Minibinder variants against a Cytophagales DUF86 domain-containing protein

The target is a DUF86 domain-containing protein from Cytophagales, possibly one domain of it. Its site is a partly helical surface with hydrophobic side chains bordered by charged ones.

Target sequence: MPSNHKTDLVYCLRILEAIGKIDVYATGFDDPFVFFEANDQKDFNASLLQLLHIGEQVNRMSEQTKTVYTQIPWQSIKTFRNIVAHDYVGVDKLIVFQTITDRLPELKQAIEHIIRTELDQNNFDNTEYDISKASDYYRHIDFNQIR

Starting 71-residue minibinder: MTKREQYDQNQRESFALMKAYKADPKKLTEKEFMRRFSAIIEKYRGAITEEQIKQRYDAAGFFIKVVKRQQ

This is the structural model for those sequences.
Amino acid sequence: MPSNHKTDLVYCLRILEAIGKIDVYATGFDDPFVFFEANDQKDFNASLLQLLHIGEQVNRMSEQTKTVYTQIPWQSIKTFRNIVAHDYVGVDKLIVFQTITDRLPELKQAIEHIIRTELDQNNFDNTEYDISKASDYYRHIDFNQIR
Amino acid sequence: MTKREQYDQNQRESFALMKAYKADPKKLTEKEFMRRFSAIIEKYRGAITEEQIKQRYDAAGFFIKVVKRQQ
């Protein structure tokens, strides 16, 4: 069954929720080593889980979306997810923290732009979007930044 | 120093340099940042893989872009 462009809404929303969770987990940290050690590595490991989720949604994203929104480094995101999945013991604490603090804000804005643009063009289902806004699972999305 | 200690120290020195560059990019220029960043990589080369080195240079390039946008 070919995946279609409409299901990309769900992948975009999952990416935004994962970013929002990571932002909560990383709040109050400005040092990657303090972040790594805090709470018996709880925030670090929770953030790694969310980074894996982001990479999985990118893997599921349609080729149509990837070819239109080339400003997102889709392949680099996939490559990073594979590194995290395959060698968590060797995961670079500095690279994880730099990803969270510097790269994720740009990805968030780009994904918000995709959702807004595709909703405005009626390529994404506005009813499905409105239902998603009420979901208990989407607790960390800034919907005001989308519309 | 063990390999693990060298690996950890490489990360700490790299972060300290990144922090210094972000705090005053007019004083510690992009050119000097990259020179020092490369020197830290070379100091600890035996404790990091070639793939990790590639990721470090990619991260440094992206970090410079972030610092420049905030100027």

Binder helix 1 lies against target D31 to F33 and G90 to L94, while helix 3 runs past target I95, Q98, D102, R103 and E106. Every statement about binding here rests on computed structures and outcomes, with nothing measured. Mutations are always in the binder, and each mutant is built on and compared with the working design, the best so far.

The first mutant is Q11Y+F15Y+F62Q. Q11 touches target F33 and hydrogen-bonds to the K93 backbone, F15 covers target D31, P32, F33 and L94, and F62 rests on target D102, R103 and E106. Predicted affinity is far lower. No reliable pose emerges, so the loss cannot be assigned to any one of these positions.

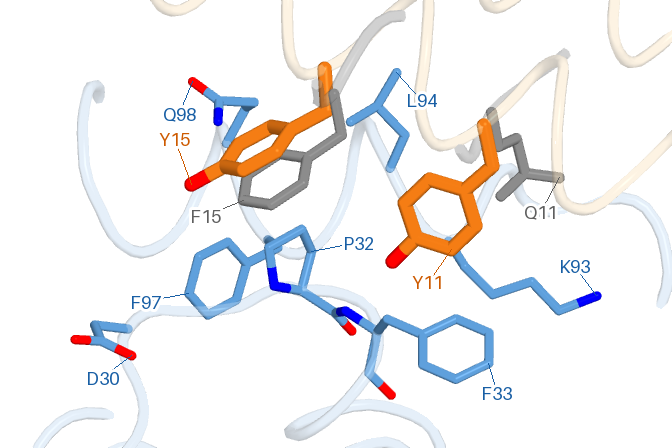
Q11Y and F15Y near target P32, F33, K93 and L94, with old side chains gray, new ones orange and target residues blue. Throughout, dashed lines are the polar contacts of just the one model drawn; a bond that most other predictions lack is treated as absent in the text.

Q55M+V66N alters helix 3, where Q55 grazes target I83 and I95 and V66 leans on target D102. Predicted affinity is about the same, and neither mutation is kept. M55 reaches target F80, I83 and I95, and N66 hydrogen-bonds to the target D102 backbone, but these added contacts bring no net benefit.

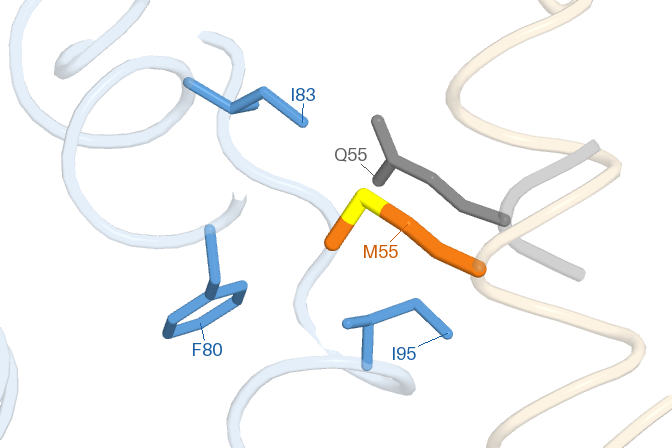
Q55M beside target F80, I83 and I95.

In F62N+V66K, polar residues replace the ring on target D102, R103 and E106 and the valine beside D102. The result is much lower predicted affinity, with no dependable pose. Although this patch is charged, it may prefer nonpolar packing along the carbon portions of its side chains.

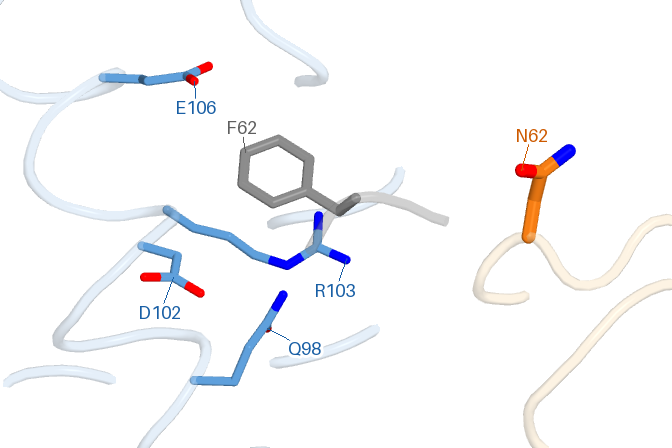
F62N laid onto the earlier pose, with target Q98, D102, R103 and E106.

F15I+A59S+F63R changes the ring over target P32, F33 and L94, along with two helix 3 residues making only marginal contact: A59 near target I95, Q98 and R103, and F63 near target Q98 and D102. Predicted affinity falls sharply, and the binder's placement is uncertain. A branched isoleucine may fit poorly where a flat ring sits, though the other mutations could contribute.

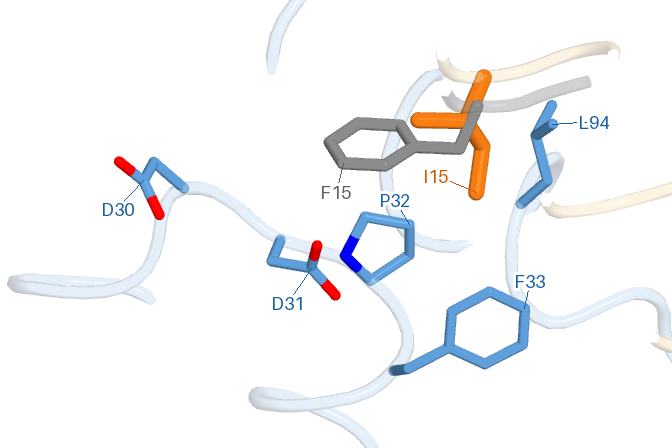
F15I beside target D31, P32, F33 and L94.

E51F+R56P+A59M lies wholly in helix 3. E51 only brushes target I83 and A59 has little contact, whereas R56 forms a salt bridge with target D92 and touches L94 and I95. This mutant has far lower predicted affinity and no trustworthy pose. Proline is a plausible cause, since it removes the bridge and lacks the backbone NH that a helix needs.

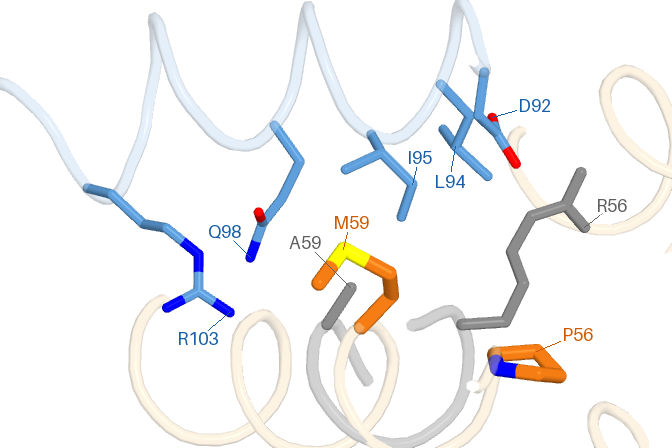
A59M and R56P laid onto the earlier pose, with target D92, L94, I95 and Q98.

F63S+V66A shrinks F63, which skims target Q98 and D102, and V66, which sits against D102. Predicted affinity is lower. S63 hydrogen-bonds to target Q98 and binder K22 pairs with target D102, but A66 has no steady contact, and packing on target F33 and I95 diminishes. The new polar contacts apparently do not repay the lost packing.

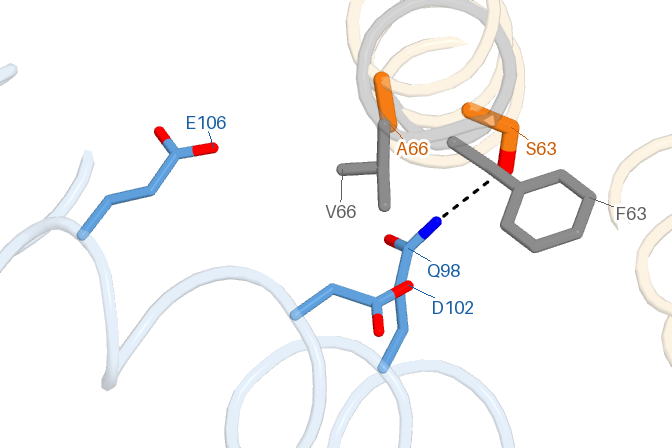
F63S and V66A beside target Q98, D102 and E106.

R12W+R69M replaces two arginines: R12 lies against target F33, and R69 makes a salt bridge with target E106. Predicted affinity drops steeply. With no reliable pose, the bulk of tryptophan and the missing charge pair both remain possible causes.

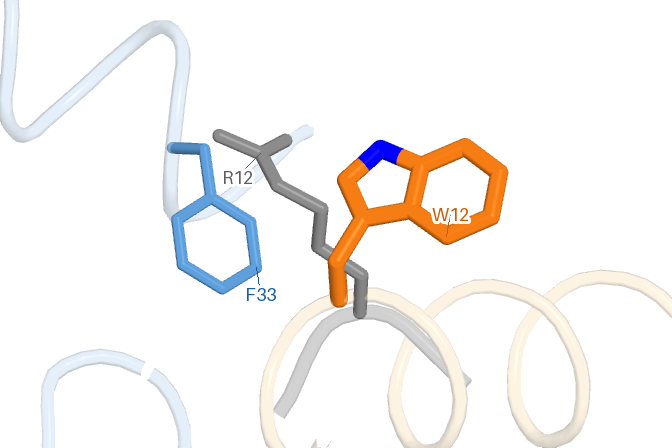
R12W beside target F33.

F15H+A59M changes the ring covering target D31, P32, F33 and L94 and the alanine that hardly reaches target I95, Q98 and R103. Predicted affinity is higher, and this becomes the working design. H15 keeps those partners except D31. M59 packs against target L94, I95 and Q98, and its backbone hydrogen-bonds to Q98. The flexible methionine plausibly fills space that alanine leaves empty, although it is not tested alone.

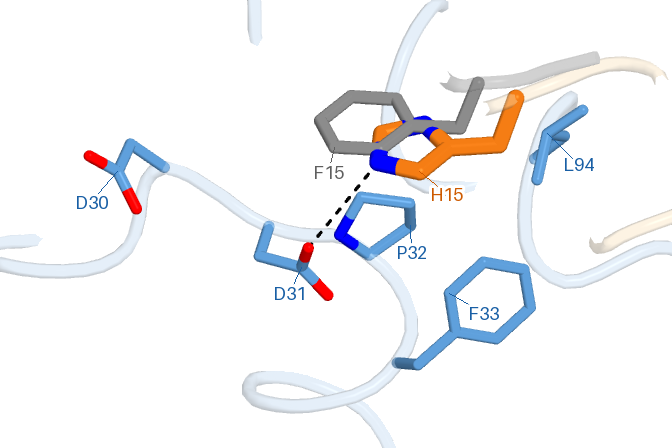
F15H beside target D31, P32, F33 and L94.

Q11Y alone replaces the helix 1 glutamine that touches target F33 and K93 and hydrogen-bonds to the K93 backbone. Predicted affinity is far lower, and no convincing pose remains. The position probably needs a slim polar side chain that can approach the target backbone. This mutation might also suffice to explain the first mutant's loss.

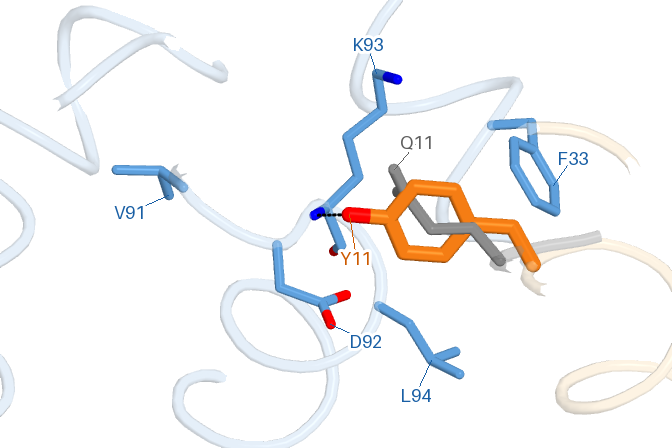
Q11Y among target F33, D92, K93 and L94.

S14A+F63I+R69P changes S14, at the fringe of target L94, the lightly engaged F63, and R69, the partner of target E106. A large drop in predicted affinity follows. A14 stays marginal and I63 touches target D102, but P69 has no lasting contact. Binder Y7 and D8 also lose their bonds to target G90 and K93. Losing the E106 bridge and disturbing helix 3 with proline are likely contributors.

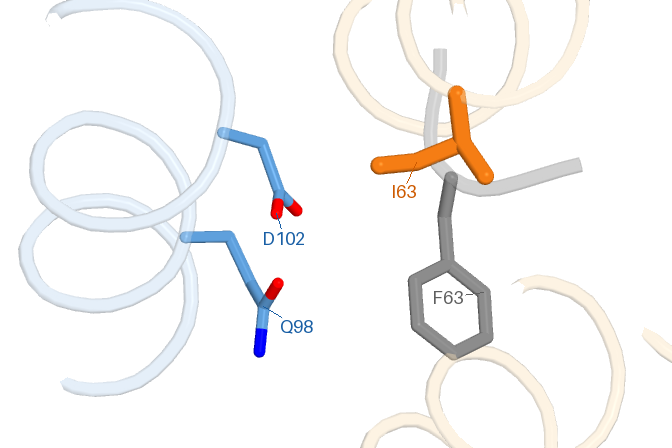
F63I beside target Q98 and D102.

D8E+H15F+F63Y lengthens the acid paired with target K93, restores phenylalanine over target P32, F33 and L94, and adds a hydroxyl to the ring near target Q98 and D102. Predicted affinity rises, and all three mutations carry forward. F15 regains target D31 and binder Q11 hydrogen-bonds to target D92, while E8 and Y63 make little contact in this model and a few contacts elsewhere disappear. Fuller coverage by F15 may explain the gain, but its share is not isolated.

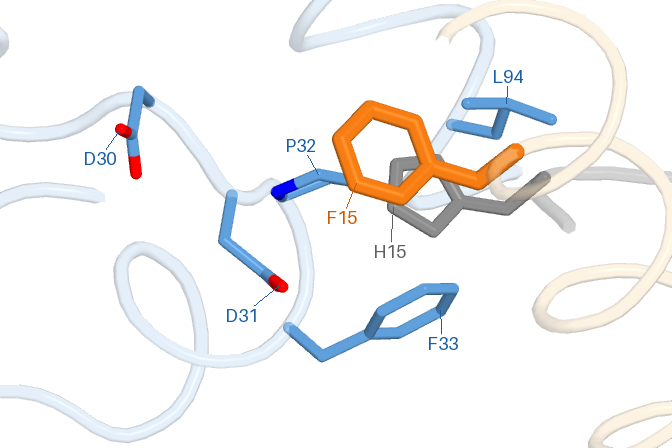
H15F beside target D31, P32, F33 and L94.

V66M lengthens the helix 3 side chain resting on target D102. Predicted affinity comes out lower. M66 still touches D102, and binder Q55 gains contact with target I83, so the contacts do not explain the decline.

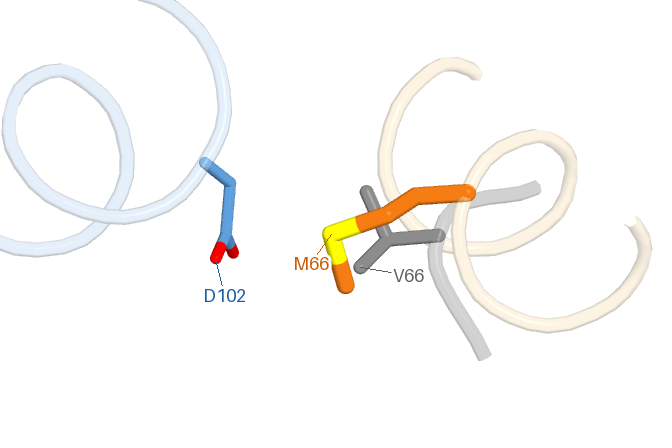
V66M beside target D102.

Q11F+D58E+Y63K replaces Q11, which touches target F33 and hydrogen-bonds to D92; D58, which pairs with target R103; and the peripheral Y63. Predicted affinity is much lower, with the pose unresolved. As with Q11Y, an aromatic ring at position 11 is the likely problem, though here it has two companions.

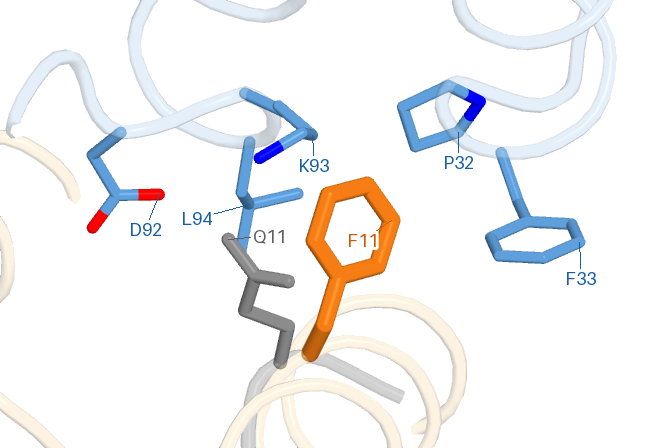
Q11F among target F33, D92, K93 and L94.

R56H exchanges the helix 3 arginine that bridges to target D92 and touches I95. Predicted affinity is far higher, making this the working design. H56 hydrogen-bonds to D92 and retains I95. Binder Y7 gains packing on target V89 and hydrogen bonds to the G90 and D92 backbones, while binder Q11 and D58 lose their bonds to target D92 and R103. The compact ring may let the binder settle better against this loop than the long arginine does.

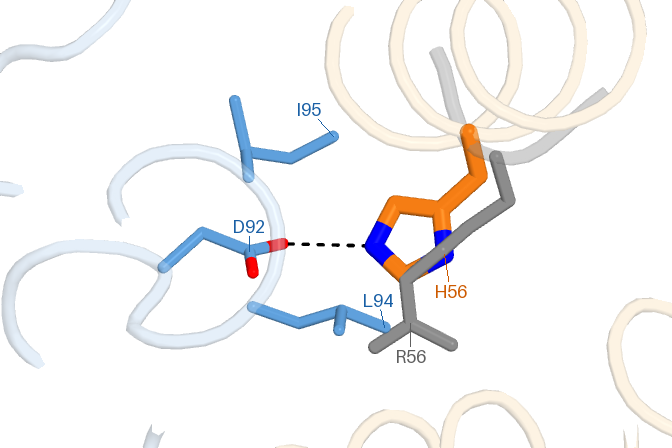
R56H beside target D92, L94 and I95.

S14F puts a ring in place of the helix 1 serine that scarcely meets target L94. It lowers predicted affinity greatly. F14 packs against L94, but binder Q11 loses that contact and Y7 loses both bonds to the target backbone, despite gaining another to D92. The added bulk may shift helix 1 out of its favored position.

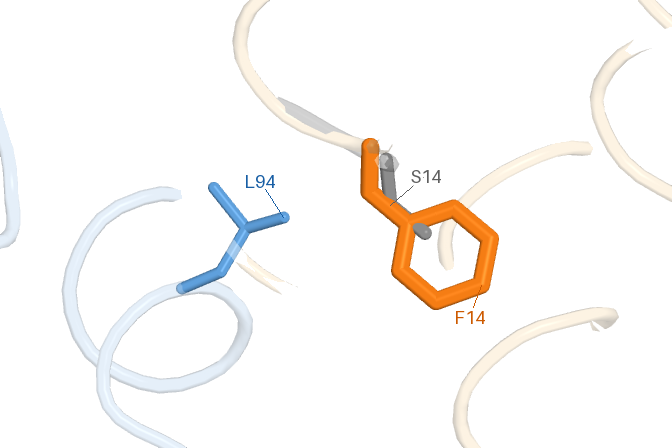
S14F beside target L94.

Y7V removes the helix 1 tyrosine that touches target V89 and D92 and bonds to the G90 and D92 backbones. Predicted affinity is essentially unchanged, and the working design keeps Y7. V7 makes no steady contact, which suggests that the tyrosine's bonds are dispensable and are unlikely by themselves to explain the R56H or S14F results.

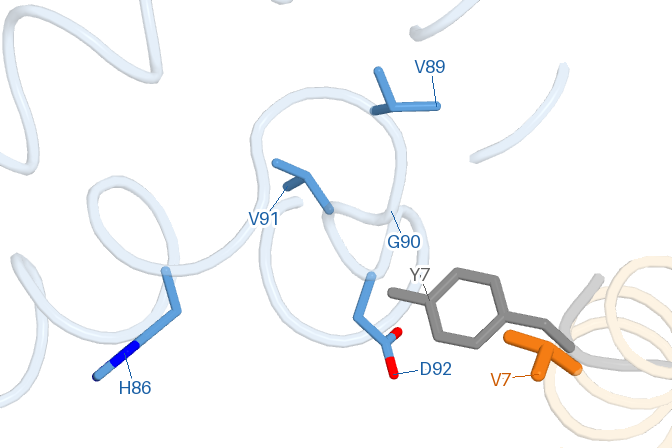
Y7V near target V89, G90 and D92.

Y63F removes the hydroxyl from the ring at the edge of target Q98 and D102. Predicted affinity holds level, and Y63 stays. F63 is just as loosely engaged, so the hydroxyl probably contributes little to the gain from D8E+H15F+F63Y.

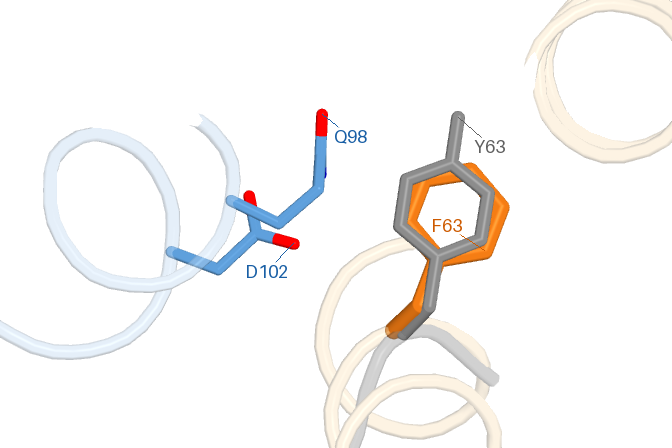
Y63F beside target Q98 and D102.

The best design overall is the R56H mutant, which carries D8E+R56H+A59M+F63Y relative to the start. It has far higher predicted affinity than the starting design and a confidently modelled interface.

Final sequence: MTKREQYEQNQRESFALMKAYKADPKKLTEKEFMRRFSAIIEKYRGAITEEQIKQHYDMAGFYIKVVKRQQ

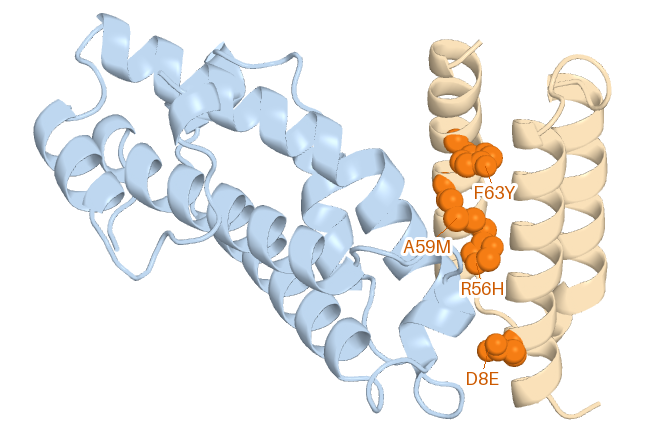
The final complex, with the target pale blue, the binder pale orange and the side chains from D8E, R56H, A59M and F63Y as orange spheres.

The predictions favor a binder that surrounds target L94 and I95 with both helices. On helix 1, they favor glutamine at 11, reaching the target K93 backbone, and phenylalanine at 15 over target P32, F33 and L94. Binder R12 and M18 add packing, and E8 pairs with target K93 in the final model. On helix 3, histidine at 56, bonded to target D92, is the clearest single gain, and methionine at 59 appears to suit target L94, I95 and Q98. Along target D102, R103 and E106, the favored binder residues are aromatic F62, compact V66 and positively charged R69, although the evidence for 62 and 69 comes only from combined mutations.

The predictions disfavor aromatic rings at 11 and 14, methionine at 66 and probably proline within helix 3. Position 7 tolerates valine, and 63 accepts either phenylalanine or tyrosine. Extra contacts at the rim do not reliably raise predicted affinity.